A tyrosine on one helix of the target, a transcriptional repressor from Spirochaetota, anchors this binding site, offering a ring to pack against and a hydroxyl to hydrogen bond with. Around it lie a leucine, a histidine and many charged residues, especially arginines. The binder is an 86-residue minibinder.

Target sequence: MRTTIQRKVILEQLHTHTDHPGADTIYSEVRQILPRISLGTVYRNLDVLANKGIIQRLEVGGDHAHFDPNPAIHPHFFCTHCRQVSDLKWKNGTSPAWTEIIDSESLKSVNINGGTLVLEGVCAECSAEDK

Starting binder sequence: SREFRRFLRRFFRRFERLLRENGLSEREIRRALEIARKQVDWMMNADDDEDDPEEMDEFNELMRPVNDKELIPVLLDNFDMLYRFQ

The predicted pose of the binder on its target:
Amino acid sequence: MRTTIQRKVILEQLHTHTDHPGADTIYSEVRQILPRISLGTVYRNLDVLANKGIIQRLEVGGDHAHFDPNPAIHPHFFCTHCRQVSDLKWKNGTSPAWTEIIDSESLKSVNINGGTLVLEGVCAECSAEDK
Amino acid sequence: SREFRRFLRRFFRRFERLLRENGLSEREIRRALEIARKQVDWMMNADDDEDDPEEMDEFNELMRPVNDKELIPVLLDNFDMLYRFQ
Repeated sequence: MRTTIQRKVILEQLHTHTDHPGADTIYSEVRQILPRISLGTVYRNLDVLANKGIIQRLEVGGDHAHFDPNPAIHPHFFCTHCRQVSDLKWKNGTSPAWTEIIDSESLKSVNINGGTLVLEGVCAECSAEDK
Repeated sequence: SREFRRFLRRFFRRFERLLRENGLSEREIRRALEIARKQVDWMMNADDDEDDPEEMDEFNELMRPVNDKELIPVLLDNFDMLYRFQ
């Protein structure tokens, strides 16, 4: 019962985000609704939700995990300057078949269960500040 | 594994040092470490519906004097690494 309520509040809070927050950000927001919640509880619930495919866990830039409320695999951009994660879109709205972009001979030795694309660079806002 | 045990020893030394630097008593430190060890076991071996809400509340009270800017990175390092060893 308590875990179900905590998980609902955590998931609802994550869904207010478009910036792929870490567990610490979600914790700081959820503790204002559930003051006695621990960071460990927030992290565990995010981990459970990601393992169930309800949300996405992103490990980018060597930073602590980021969480995306959208479970559908889509490309992301990581800014190496401000360290924010943003969404990119597949050219045709859906992921390409891996055989369209990877040599089919190299695919014969593996069993693909999924994958994603992360591009790294400097976002427009950070580039403007450097100039 | 040997790497996992080395990581846990490093985490618990780092965590203990942080607690002492933030003024917890030796009794409070021992209790916080005890709860943290149970949390590691829980995260590595329990299903998603198991917790102990009273121990979580106690842990949160023990952590109250600890500076969040110092505490949160230490805990996140631990949680991320536990995820990788799962």

All structures here are computed, and every verdict on binding is a prediction drawn from the modelled interface, not a measurement. Each variant adds a binder mutation to the template, meaning the best design so far.

If Asp68Glu were made, would predicted binding to the target suffer?

Prediction: No, it would improve. Position 68, in binder helix 4, forms a salt bridge with target Arg31 whichever acid it carries. Glutamate's extra methylene may let the charges meet more comfortably, and elsewhere binder Ala46 gains a backbone hydrogen bond to target Arg44. Glu68 joins the template.

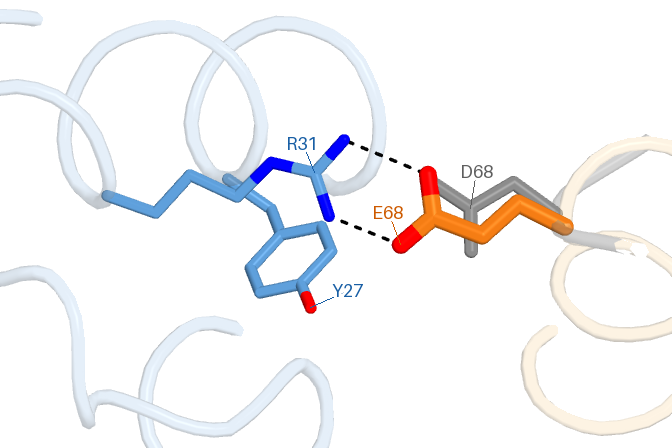
Asp68Glu beside target Tyr27 and Arg31, with the old side chain in gray, the new one in orange and target residues in blue. Here and below, any dashes link polar atoms that lie close in one sampled model; the discussion ignores those that don't recur across predictions.

True or false: Asp80Leu would boost the binder's predicted affinity.

Prediction: False; affinity drops sharply. Asp80, in binder helix 4, hydrogen bonds to target Tyr43, forms a salt bridge with Arg57 and rests against His64. Leucine can make neither polar interaction, which probably explains why this variant has no reliably modelled position on the target. Asp80 stays.

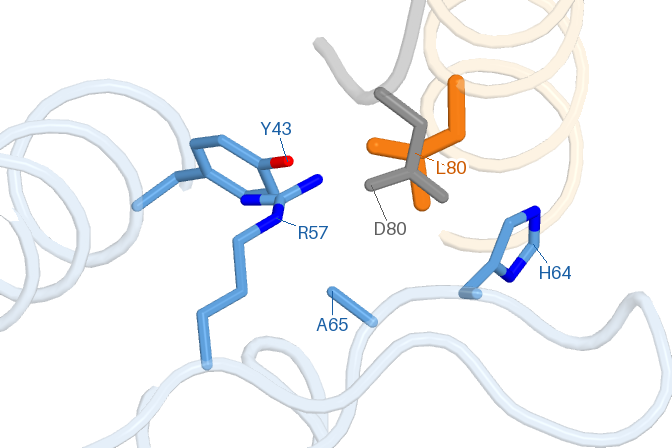
Asp80Leu laid onto the template's pose, with target Tyr43, Arg57, His64 and Ala65.

How does modelled binding shift, if at all, with the Glu68Phe variant?

Prediction: It shifts far downward. An uncharged ring replaces the helix 4 carboxylate that pairs with target Arg31, and the binder's placement becomes uncertain. Since both aspartate and glutamate make that salt bridge, negative charge seems to be what suits this spot. The template keeps Glu68.

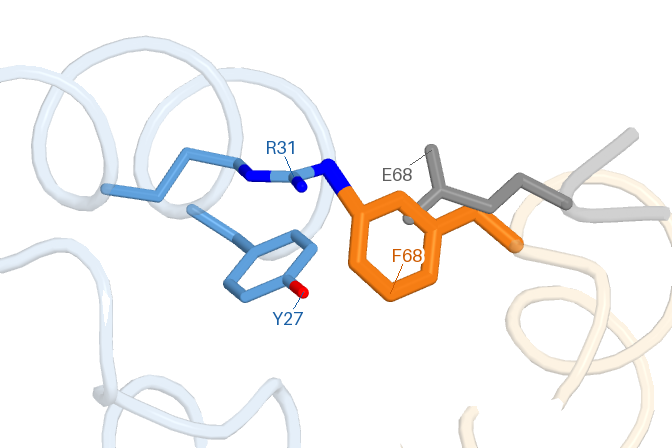
Glu68Phe near target Tyr27 and Arg31.

Any predicted binding penalty from Met43Ile?

Prediction: Yes, a penalty. In binder helix 2, Met43 lies against target Tyr43 and Arg44, whereas isoleucine only grazes Arg44. Shorter and branched close to the backbone, isoleucine probably cannot reach as far as the flexible methionine. Met43 is retained.

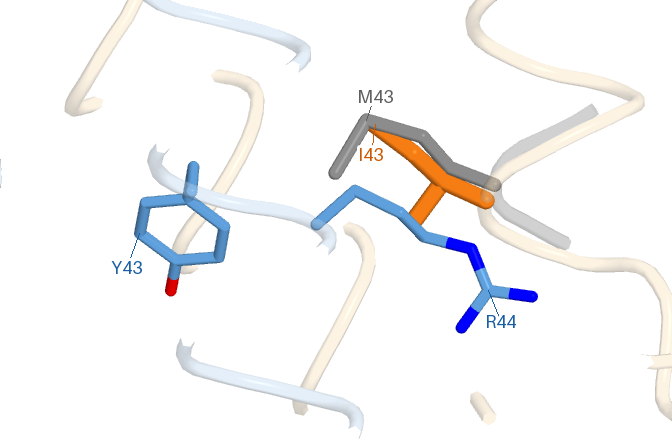
Binder Met43Ile alongside target Tyr43 and Arg44.

If Leu75Gly were adopted, would it be worth keeping for predicted binding?

Prediction: No, binding declines steeply with it. Leu75, in binder helix 4, makes a hydrophobic contact with target Leu39, and with glycine no convincing complex emerges. Glycine both removes the side chain and tends to destabilize helices, so either effect could contribute. Leu75 remains.

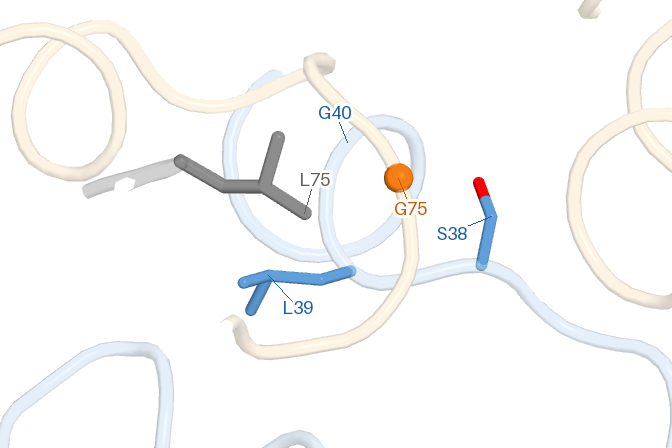
Leu75Gly superimposed on the template's pose, with target Ser38, Leu39 and Gly40.

If Tyr83His were made, would modelled binding suffer?

Prediction: No, it would get better. Tyr83, in binder helix 4, leans on target Asp47 and Arg57. Histidine keeps those contacts and adds hydrogen bonds to both residues. Its compact ring can donate and accept hydrogen bonds, which plausibly suits a neighbouring acid and base. His83 is carried forward with Glu68.

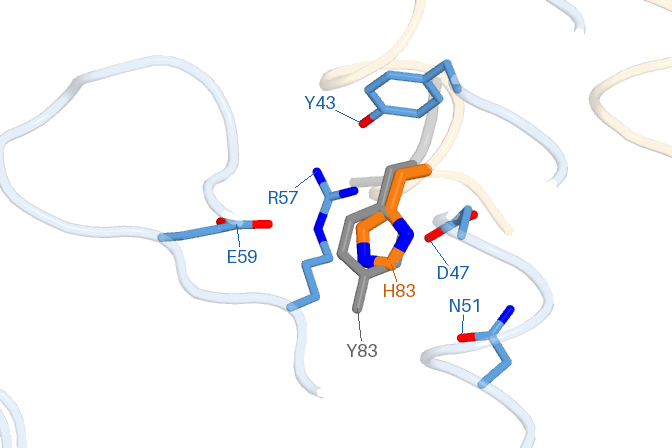
Tyr83His among target Tyr43, Asp47, Asn51, Arg57 and Glu59.

True or false: Asp77Val would raise the computed affinity for the target.

Prediction: False; affinity goes down by a wide margin. Asp77, in binder helix 4, hydrogen bonds to target His64, while the valine variant cannot be placed with confidence. Valine's side chain cannot make that bond, and its branching is a poor fit for helices; both may matter. The template keeps Asp77.

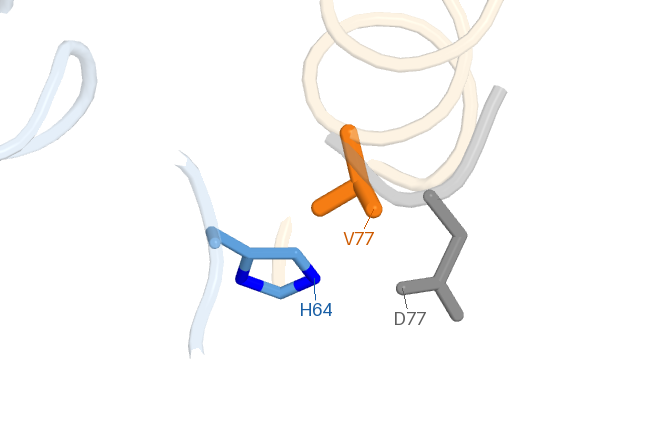
Asp77Val laid onto the template's pose, next to target His64.

Which way, if any, does predicted binding shift with Asp48Trp?

Prediction: It shifts strongly downward. From a binder loop, Asp48 forms salt bridges with target Arg7 and Lys52. With tryptophan, the model finds no dependable binding arrangement. The large ring may crowd this corner of the interface, although this mutation alone cannot separate added bulk from lost charge. Asp48 stays.

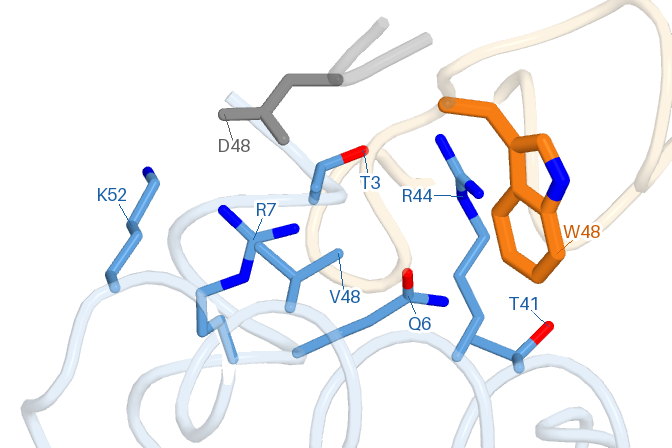
Asp48Trp overlaid on the template's pose, with target Thr3, Gln6, Arg7, Thr41, Arg44, Val48 and Lys52.

Any modelled binding penalty from Leu75Met?

Prediction: None to speak of, and no bonus either. Methionine only brushes target Leu39, which leucine sits firmly against. Set beside the glycine result, this suggests that a helix-friendly hydrophobic residue matters more here in helix 4 than the exact fit. The template keeps Leu75.

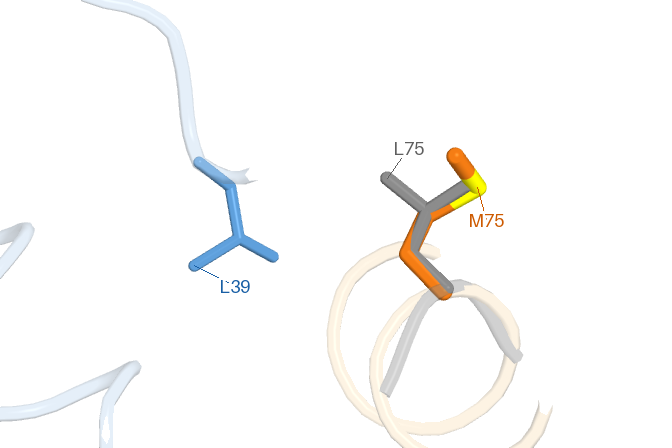
Leu75Met beside target Leu39.

If Asp52Pro were adopted, would it be worth keeping for computed binding?

Prediction: Yes, binding improves with it. Asp52, in a binder loop, has no lasting target contact, and proline only skims target Arg2, Thr3, Gln6 and Thr41. Nearby, binder Asp48 trades its salt bridges for a backbone hydrogen bond to target Arg7 and packing against Val48 and Lys52, while binder Asn45 loses a backbone hydrogen bond to target Arg44. Proline restricts the backbone, so the benefit may come from reshaping or stiffening the loop. Pro52 enters the template.

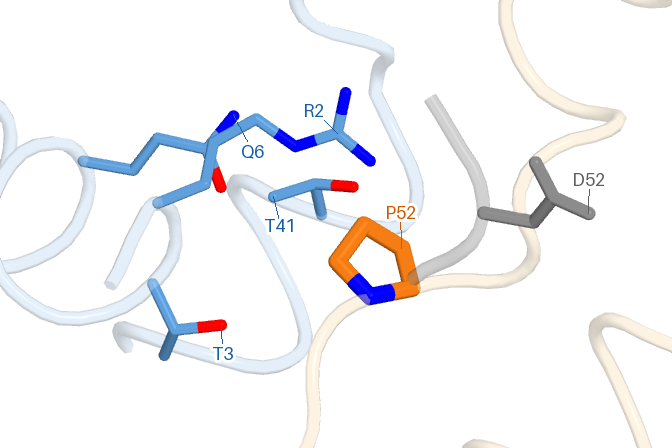
Asp52Pro with the previous binder laid onto the new pose, near target Arg2, Thr3, Gln6 and Thr41.

If Asp57Glu were made, would predicted binding suffer?

Prediction: No, it would hold about steady. Asp57, in binder helix 3, forms a salt bridge with target Arg36, whereas the longer glutamate simply lies against that arginine. Binder Met43 meanwhile gains contact with target Gly40 and a backbone hydrogen bond to Arg44, perhaps offsetting the loss. Asp57 is retained.

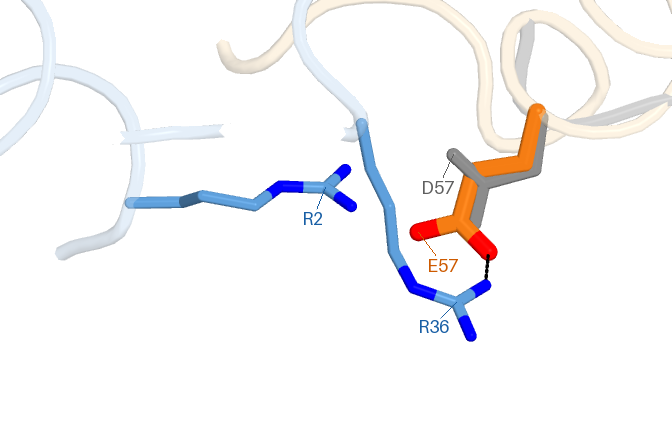
Asp57Glu with target Arg2 and Arg36.

True or false: Asp48Asn would boost the modelled affinity.

Prediction: False; affinity stays roughly level. Asparagine preserves this loop position's backbone hydrogen bond to target Arg7 and its contact with Val48, though not the contact with Lys52. Binder Met43 adds a backbone hydrogen bond to target Arg44. With Pro52 present, the charge at position 48 appears dispensable. The template is unchanged.

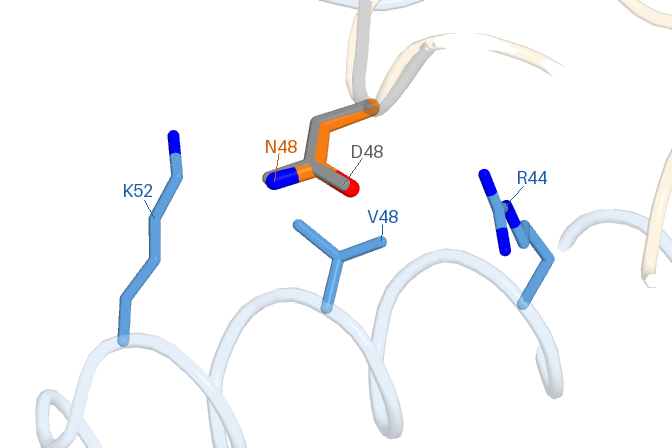
Asp48Asn near target Arg44, Val48 and Lys52.

How does computed binding shift, if at all, with the Asp48Ala variant?

Prediction: It hardly shifts. Alanine also gives up target Lys52 while keeping the backbone hydrogen bond to Arg7 and the packing against Val48. Together with asparagine and tryptophan, it suggests that this loop position now works mainly through its backbone and favors a modest side chain. Asp48 stays.

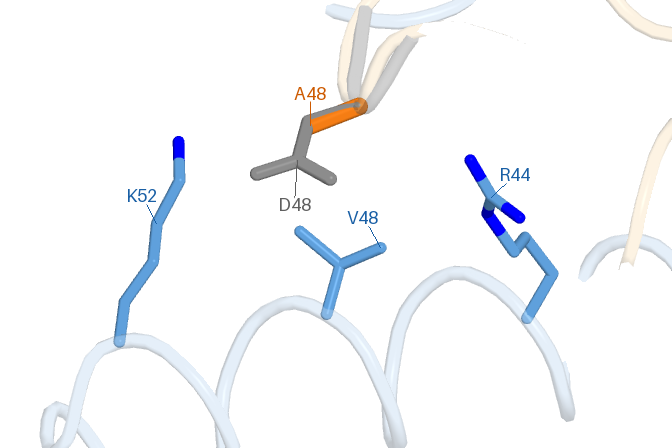
Asp48Ala near target Arg44, Val48 and Lys52.

Any predicted binding penalty from Asp80Ile?

Prediction: Yes, a heavy one. Isoleucine touches target Tyr43 and His64 from helix 4, but aspartate's hydrogen bond to Tyr43 and salt bridge with Arg57 are gone. A new backbone hydrogen bond from binder Met43 to target Arg44 does not compensate. As with leucine, hydrophobic surface seems a poor substitute for these polar links, and Asp80 remains.

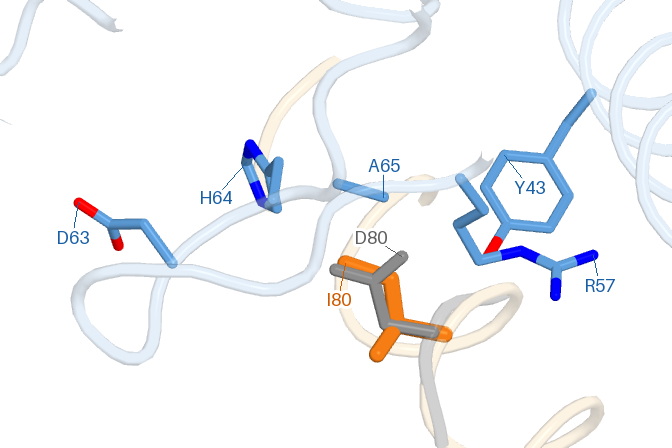
Asp80Ile among target Tyr43, Arg57, Asp63, His64 and Ala65.

If Ala46Gly were adopted, would it be worth keeping for modelled binding?

Prediction: Not especially; binding barely changes. This binder loop residue hydrogen bonds to target Arg44 through its backbone, and glycine does the same, so the methyl group probably contributes little. Binder Met43 also picks up a backbone hydrogen bond to that arginine. The template keeps Ala46.

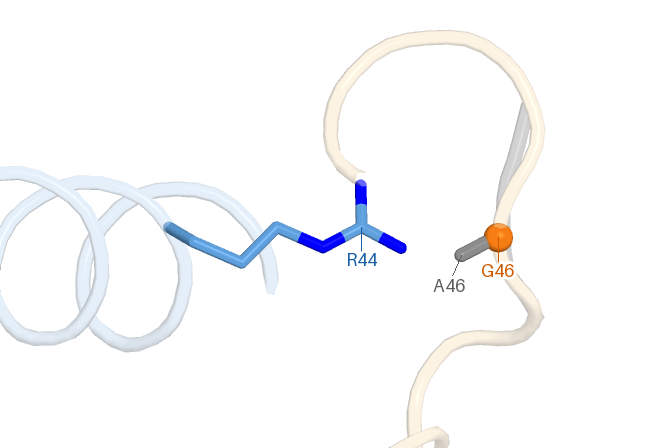
Ala46Gly beside target Arg44.

If Leu76Lys were made, would computed binding suffer?

Prediction: Yes, it would suffer badly. Leu76, in binder helix 4, nestles among target Asp24, Leu39, Tyr43 and His64. Lysine gains a salt bridge with Asp24 but loses Leu39. Binder Ile72 also parts from target Leu39, and binder Met43 no longer packs against target Tyr43 and Arg44. New contacts elsewhere, including a salt bridge between binder Asp48 and target Arg44, apparently cannot repay the disrupted hydrophobic packing. Leu76 stays.

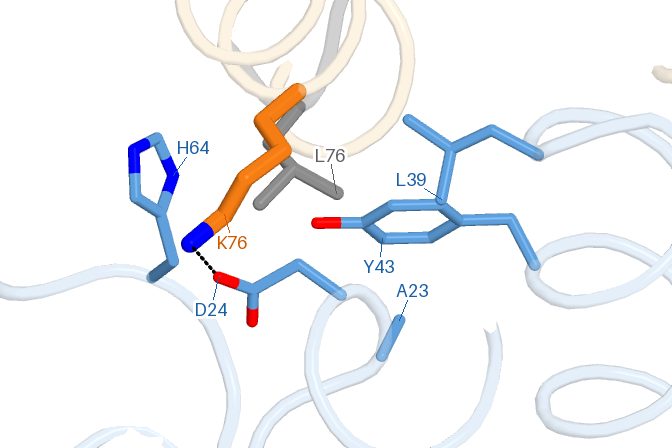
Leu76Lys among target Ala23, Asp24, Leu39, Tyr43 and His64.

The best design overall is Asp52Pro+Asp68Glu+Tyr83His. It is predicted to bind far better than the starting binder, and its interface is modelled with confidence.

Final binder sequence: SREFRRFLRRFFRRFERLLRENGLSEREIRRALEIARKQVDWMMNADDDEDPPEEMDEFNELMRPVNEKELIPVLLDNFDMLHRFQ

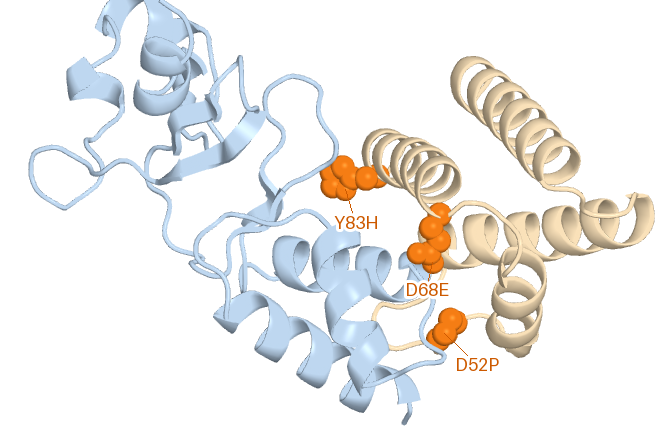
The whole final complex, with the target in pale blue, the binder in pale orange and the side chains that differ from the start as orange spheres.

Against this target, the predictions favor a helix that combines hydrophobic packing with well-placed polar groups. On binder helix 4, Ile72, Leu75, Leu76 and Phe79 cover target Leu39, with Leu76 and Phe79 also meeting Tyr43. Around that patch, the preferred binder residues are glutamate at 68 for target Arg31, aspartate at 77 for target His64, aspartate at 80 for target Tyr43 and Arg57, and histidine at 83 for target Asp47 and Arg57. Outside this helix, the predictions favor a long, flexible methionine at binder position 43 and a proline in the loop at 52.

There is modelled latitude in the binder for glycine at 46, asparagine or alanine at 48, glutamate at 57 and methionine at 75. The predictions argue against hydrophobic replacements for the acids at 68, 77 and 80, isoleucine at 43, a bulky ring at 48, glycine at 75, and lysine at 76, even though it brings a new salt bridge.